# Editing a nanobody against 3-dehydroquinate dehydratase

The target, 3-dehydroquinate dehydratase from Gammaproteobacteria: MTILLIRHTPSNAVPDASPLPLPARVAGHRLACRDCDSLPALVRCLQRAQRSRPALVLIATAAVDAPQWARYGQALRTALEDLPAPYIEMASNDDDALDEHLHPQHAPAARVVCSSGRQDACRLSLAIAAHRLQAVEG

The starting nanobody: QVQLVESGGGMVQPGGSLRLSCAASGFTFSNYFMSWVRRAPGKGPEWVSTIFNDGKDINYADSVKGRFTISRDNAKNTLYLQMNSLKPEDTALYYCAALSLDEDLQHWGQGTQVTVSS

Modelled complex:
């Protein structure tokens, strides 16, 4: 089974200064990573995940301005609601979280706010995913 | 030998408090993310909280935010869960779990029972 990490990094965003490698496996699951450079691309990644059915999805969203929420928000909400897997979202702060803007009927299994840096937030989210998946399967 | 031993469970009335401890041995505690996971009667397991290696990054399930506090003491190899304002729905067997992402290893304790009832 696969844990899917989707990273939304707009093409005009500042590159990540510390690109530490991600582990290939977490809790016996393969870790797959998809990078998306726009909200429409994020919607397509979520739609693909609806078909590929990973065991859990991690979503890292860059800050999004109000016009983009207005333009793409409904499509994002629908893509999240149709996702068959649990998901964890990683956001810069609570106000940037997908759940706070979209209120999907499929709420995130956890929300991780990046207080100590993007890589530490990713590692914490992977640990939550690992313990959550082992508890369900155990 | 790796061991995780939970303690501090018991019976309390609603609104009460308990402090759970998890004593770790047989591995380098400071290299592990630590979690509390609970299993309520008739329900599947539920993740409660996770704390980063150095104790600086913490996350809680929505059902316990504001009431529970996770902490760790790396010098004593001990994980804690302070549970306040306890509710009957907090009744469960509480497990301590450890994860090393770098080694892809998990360790689990045997659990401590928390019962909240009048």
């Amino acid at each position: 089974m696969t844990i899917l990490l989707i990273r939304h990094t707009p093409s005009n965003a500042v590159p990540d200064a510390s690109p530490l490698p991600l582990p290939a496996r977490v809790a016996g699951h393969r870790l797959a990573c998809r990078d998306c450079d726009s909200l429409p691309a994020l919607v397509r990644c979520l739609q693909r995940a609806q078909r590929s059915r990973p065991a859990l999805v991690l979503i890292a969203t860059a800050a999004v301005d109000a016009p983009q929420w207005a333009r793409y928000g409904q499509a994002l909400r629908t893509a999240l609601e149709d996702l068959p897997a649990p998901y964890i979202e990683m956001a810069s702060n609570d106000d940037d979280a997908l759940d706070e803007h979209l209120h999907p009927q499929h709420a995130p299994a956890a929300r991780v706010v990046c207080s100590s840096g993007r890589q530490d937030a990713c590692r914490l989210s992977l640990a939550i995913a690992a313990h959550r998946l082992q508890a369900v399967e155990g | 030998q790796v061991q995780l031993v939970e303690s501090g469970g018991g019976m309390v009335q609603p609104g009460g408090s308990l402090r759970l401890s998890c004593a770790a041995s047989g591995f380098t505690f400071s290299n592990y993310f630590m979690s509390w996971v609970r299993r309520a009667p008739g329900k599947g397991p539920e993740w409660v909280s996770t704390i980063f290696n150095d104790g600086k990054d913490i996350n809680y399930a929505d059902s316990v935010k504001g009431r529970f506090t996770i902490s760790r003491d790396n010098a004593k190899n001990t994980l804690y869960l302070q549970m306040n304002s306890l509710k009957p729905e907090d009744t469960a067997l509480y497990y301590c779990a450890a994860l090393s992402l770098d080694e892809d290893l998990q360790h689990w304790g045997q659990g401590t029972q928390v019962t909240v009832s009048s």

The site centered on a target helix spanning Asp120 to Ala135, flanked by a strand around Arg111 and a loop around Val26. The binder's CDR1 lay against the helix, its CDR2 bridged helix and strand, and its CDR3 bridged helix and loop. Numbering is sequential along each chain and follows no antibody scheme.

Every structure and binding effect described here was computed, not measured. Each variant was made from, and compared with, the best design up to that point, called the parent sequence.

## Asp104 to Ala

The binder's Asp104, in CDR3, rested against target Val26 and hydrogen-bonded to the backbone of Ala27. Our model estimated that alanine diminished binding. The variant could not be placed reliably, but losing the carboxylate probably loosened a tie to the target loop.

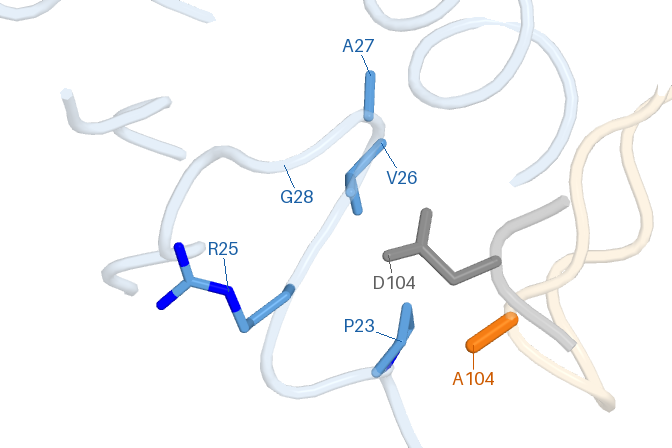
Asp104 to Ala, with the old side chain in gray, the new one in orange, and target Pro23 and Arg25 through Gly28 in blue. The close-ups each come from a single predicted structure, whose polar contacts are dashed; the text goes by what most predictions agree on, which may be fewer bonds.

## Ala98 to Leu

Ala98, at the base of the binder's CDR3, only grazed target His131. With leucine there, predicted binding was down against the parent sequence. No dependable structure emerged, so a shortage of room is only a guess at the cause.

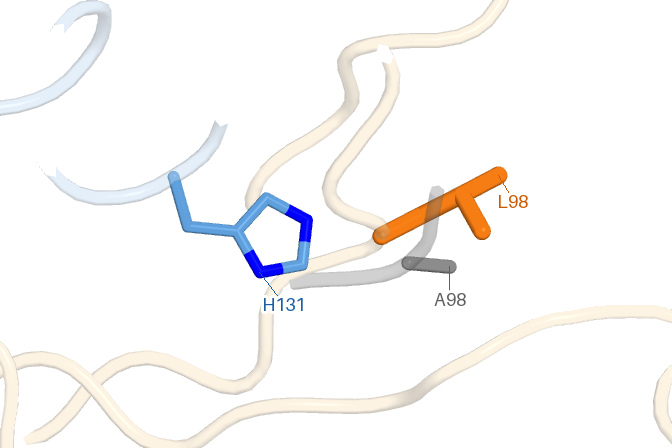
Ala98 to Leu, overlaid on the parent's pose, beside target His131.

## Gln106 to Tyr

The binder's Gln106, late in CDR3, leaned on target Gln134. In the tyrosine variant, the binder's modelled hold on the target was weaker. Its position was uncertain, though a rigid ring may suit this end of the helix less well than a flexible amide.

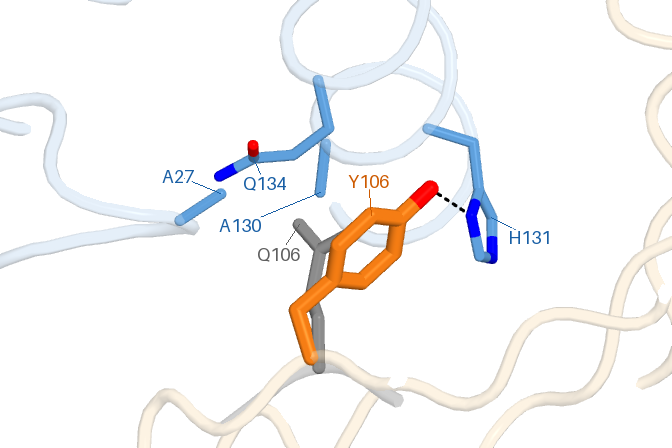
Gln106 to Tyr, with target Ala27, Ala130, His131 and Gln134.

## Thr50 to Ser

Thr50 in the binder's CDR2 sat against Leu124 and Ile128 of the target helix. Our model estimated that serine greatly diminished binding, and it offered no trustworthy pose. Serine keeps the hydroxyl but lacks the methyl group, which suggests that this one carbon mattered to the hydrophobic fit.

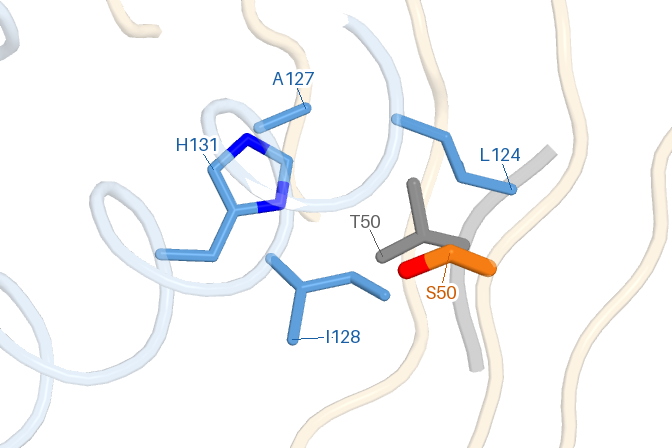
Thr50 to Ser, with target Leu124, Ala127, Ile128 and His131.

## Asp102 to Tyr

The binder's Asp102, in CDR3, formed a salt bridge with target Arg123. Tyrosine sent predicted binding up, and this variant became the parent sequence.

Tyr102 lay along target Pro21, Leu22 and Pro23 and hydrogen-bonded to the Pro21 backbone. Elsewhere, binder Leu101 reached target Pro23, binder Trp47 met target Arg132, and binder Asp104 gained a hydrogen bond to the backbone of target Gly28. Aromatic rings pair well with prolines, and the broader grip on the loop probably outweighed the lost salt bridge.

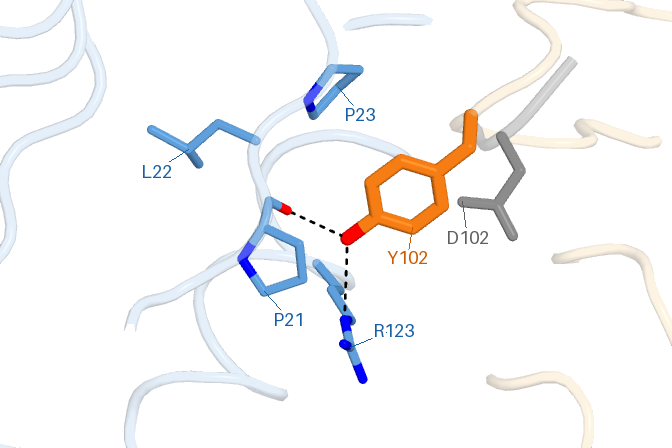
Asp102 to Tyr, with target Pro21, Leu22, Pro23 and Arg123.

## Ser35 to Arg

Ser35 in the binder's CDR1 touched target His131 and hydrogen-bonded to it. In the arginine variant, the computed hold was far weaker. The new contacts could not be established, but a long, charged side chain plausibly did not fit where serine had.

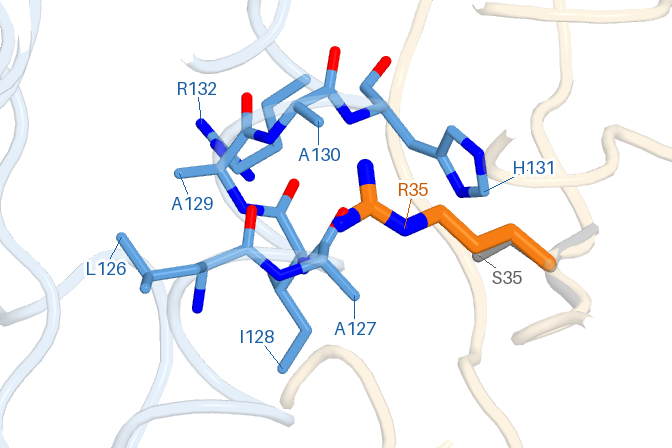
Ser35 to Arg, overlaid on the parent's pose, with target Leu126 through Arg132.

## Leu101 to Thr

The binder's Leu101, in CDR3, nestled among target Pro23, Val26, Arg123 and Leu126. Our model estimated that threonine sharply diminished binding. It found no reliable arrangement, though a shorter, more polar residue would likely fill the space between loop and helix poorly.

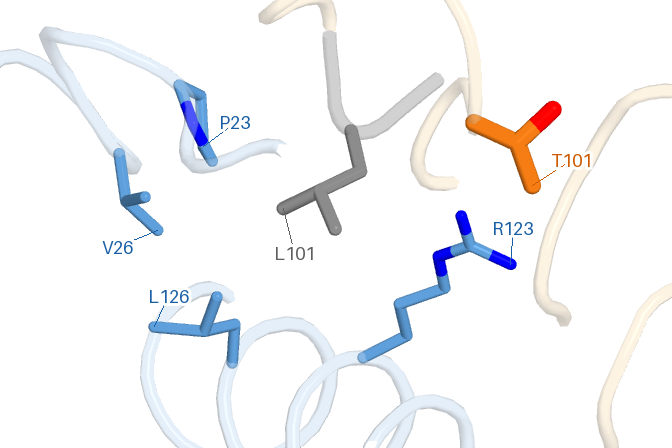
Leu101 to Thr, overlaid on the parent's pose, with target Pro23, Val26, Arg123 and Leu126.

## Asn53 to Glu

Asn53 in the binder's CDR2 had no lasting contact with the target. With glutamate, predicted binding was up by a wide margin, and the edit joined Tyr102 in the parent sequence.

Glu53 formed a salt bridge with target Arg123, which had lost its earlier partner, binder Asp102. Pairing that charge again from another loop probably explains the gain. Meanwhile, binder Asp104 picked up target Arg25, and binder Leu101 let go of target Val26.

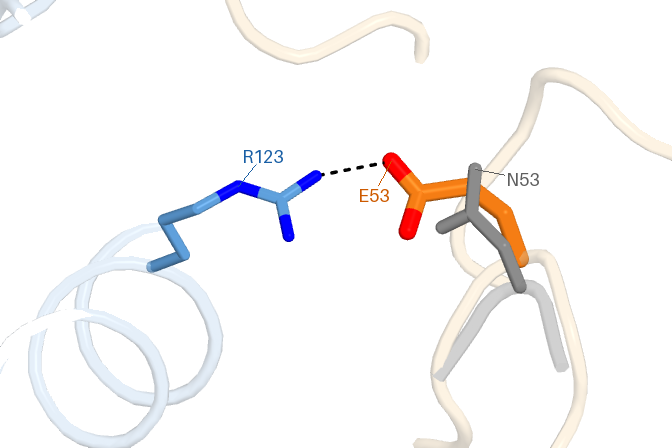
Asn53 to Glu, with target Arg123.

## Phe52 to Ser

Next door in CDR2, the binder's Phe52 lay against target Asp120, Arg123 and Leu124. In the serine variant, the predicted hold was stronger, and the edit was carried forward.

Ser52 made no consistent contact with the target, so the contacts alone do not explain the result. Perhaps the bulky ring had been an awkward neighbor for the charged groups around it.

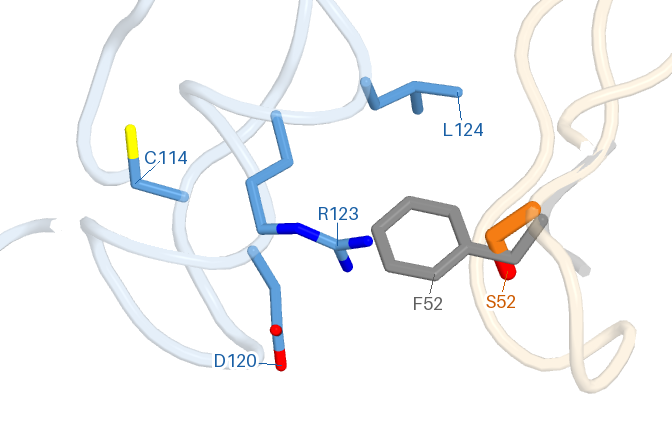
Phe52 to Ser, with target Cys114, Asp120, Arg123 and Leu124.

## Gln106 to Pro

In this parent sequence, binder Gln106 hydrogen-bonded to the backbone of target Ala130 and touched His131 and Gln134. Our model estimated that proline greatly diminished binding.

Pro106 kept both packing contacts but lost the hydrogen bond. Binder Asp104 gained backbone-to-backbone bonds with target Ala27 and Gly28, while binder Leu101 lost target Pro23 and binder Tyr102 lost target Pro21 and Leu22. Proline's constrained backbone may have reshaped CDR3, compounding the loss of the amide.

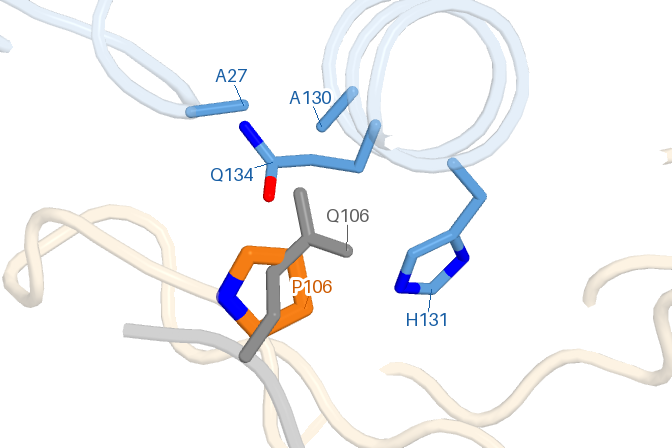
Gln106 to Pro, with target Ala27, Ala130, His131 and Gln134.

## Ala98 to Tyr

The binder's Ala98 now made a hydrogen bond from its backbone to target His131. Tyrosine brought predicted binding far below that of the parent sequence.

Tyr98 merely brushed His131. Binder Val37 gained contact with that histidine, and binder Asp57 bonded to the backbone of target Ser115. Binder Asn59 traded its bond to target Arg111 for contact with Val112, while binder Phe33 and Thr50 lost target Ala127 and Ile128, respectively. Taken with the leucine result, this suggests that bulk here unsettles the binder's seat on the helix.

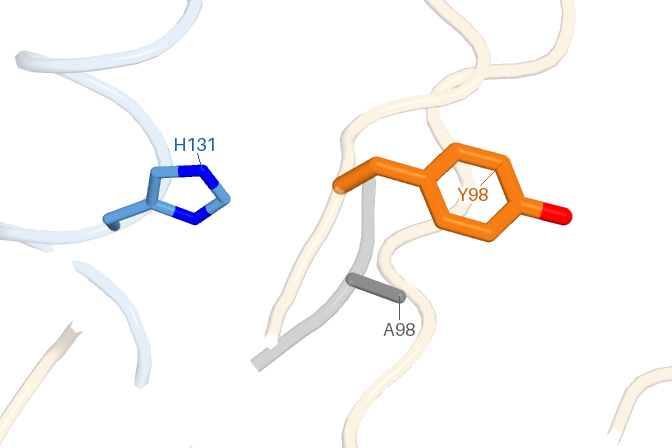
Ala98 to Tyr, with target His131.

## Tyr102 to His

The binder's Tyr102 bonded to the backbone of target Pro21 and covered Leu22 and Pro23. In the histidine variant, the modelled hold was weaker.

His102 found no stable partner. Binder Leu101 also slipped off target Pro23, and binder Asp104 stopped packing against target Arg25 and Ala27. The smaller, more polar ring apparently lacked the reach and surface to hold this loop.

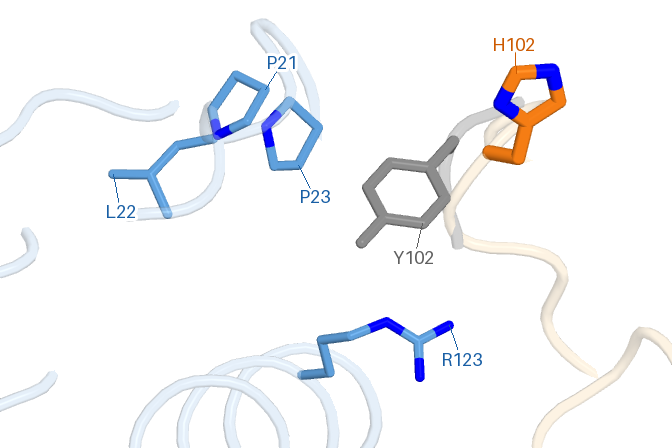
Tyr102 to His, with target Pro21, Leu22, Pro23 and Arg123.

## Gln106 to Ala

This edit trimmed the binder side chain that met target Ala130, His131 and Gln134. Our model estimated that it diminished binding.

Ala106 kept only a glancing contact with Gln134, and binder Leu101 lost target Pro23. With tyrosine and proline also disfavored, glutamine's combination of length and hydrogen bonding seemed to be what suited this position.

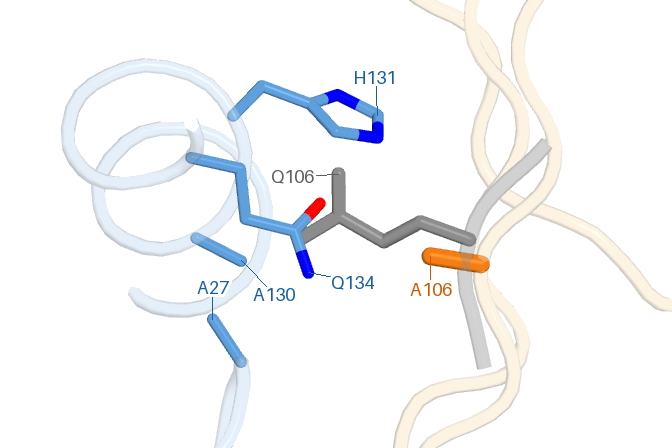
Gln106 to Ala, with target Ala27, Ala130, His131 and Gln134.

## Phe33 to Ala

Phe33 in the binder's CDR1 spanned Arg123, Leu124 and Ala127 on the target helix. With alanine, predicted binding was down steeply against the parent sequence. The resulting complex was too uncertain to interpret, but a methyl group presumably could not replace the ring's broad nonpolar surface.

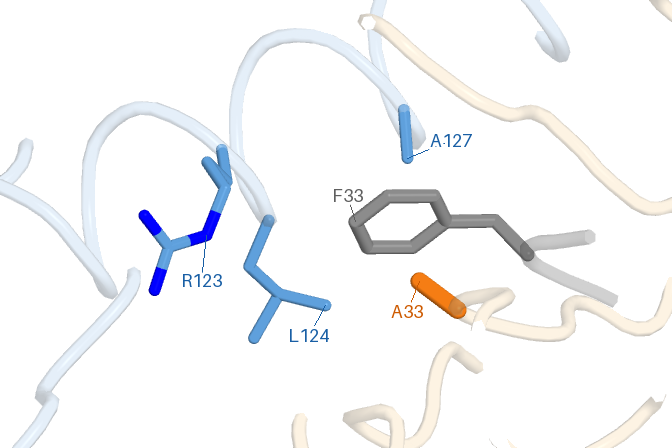
Phe33 to Ala, with target Arg123, Leu124 and Ala127.

## Leu99 to Ser

The binder's Leu99, in CDR3, covered target Ala127, Ala130 and His131. In the serine variant, the computed hold was weaker.

Ser99 still touched His131 and made a backbone hydrogen bond to it, but left both alanines. Binder Leu101 gained target Ala127 and lost Pro23, while binder Gln106 lost target Ala130 and His131. The alanines offer a shallow hydrophobic patch, which probably favors a larger nonpolar partner.

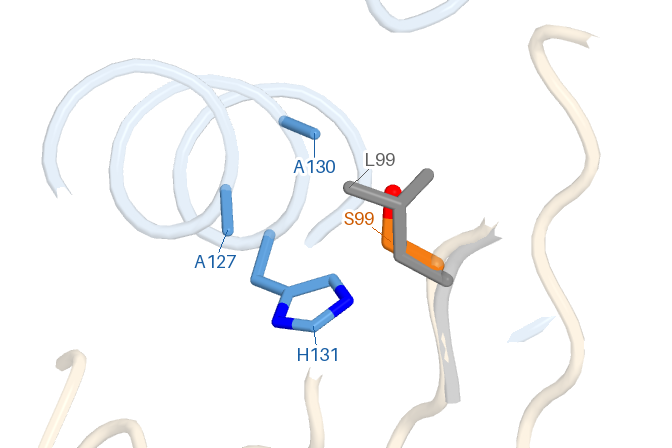
Leu99 to Ser, with target Ala127, Ala130 and His131.

## Ser35 to Asn

The binder's Ser35 still sat against target His131, sharing a hydrogen bond with it. Our model estimated that asparagine greatly diminished binding.

Asn35 preserved both interactions, yet binder Pro45, Ala97 and Leu101 lost target Val136, His131 and Pro23, respectively. As with arginine, size is a plausible cause: even a modestly larger side chain may have pushed the surfaces apart.

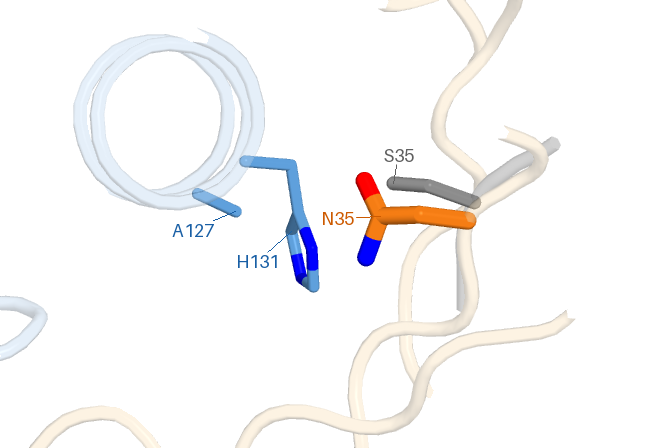
Ser35 to Asn, with target Ala127 and His131.

## The highest-ranked design

The best design combined Phe52 to Ser, Asn53 to Glu and Asp102 to Tyr, and its predicted binding ranked far above that of the start.

Its sequence: QVQLVESGGGMVQPGGSLRLSCAASGFTFSNYFMSWVRRAPGKGPEWVSTISEDGKDINYADSVKGRFTISRDNAKNTLYLQMNSLKPEDTALYYCAALSLYEDLQHWGQGTQVTVSS

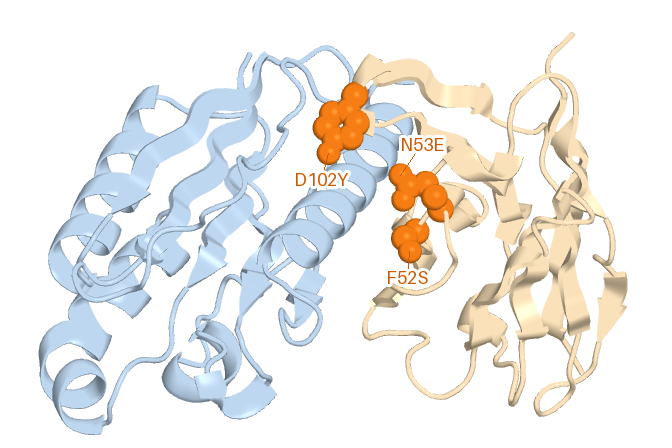
The whole final complex, with the target in pale blue, the binder in pale orange, and binder Ser52, Glu53 and Tyr102 as orange spheres.

## What this target wants from a binder

Along the target helix, the predictions favor nonpolar cover from the binder: an aromatic ring at 33, threonine with its methyl group at 50, and leucines at 99 and 101. They also favor an acidic partner for target Arg123. Supplying it with glutamate at binder position 53 leaves 102 free for a tyrosine that grips the target's Pro21 to Pro23 stretch.

Binder Asp104 and Gln106 appear to fasten CDR3 through hydrogen bonds to the target backbone. Binder Trp47, Asn59 and Trp108 also lined the modelled interface, although no variant tested them.

The predictions argue against enlarging binder Ser35 or Ala98 beside target His131, putting proline at 106, or shrinking the nonpolar side chains at 33, 50, 99 and 101. At 52, they favor a small serine over phenylalanine, even though the ring touched more of the target.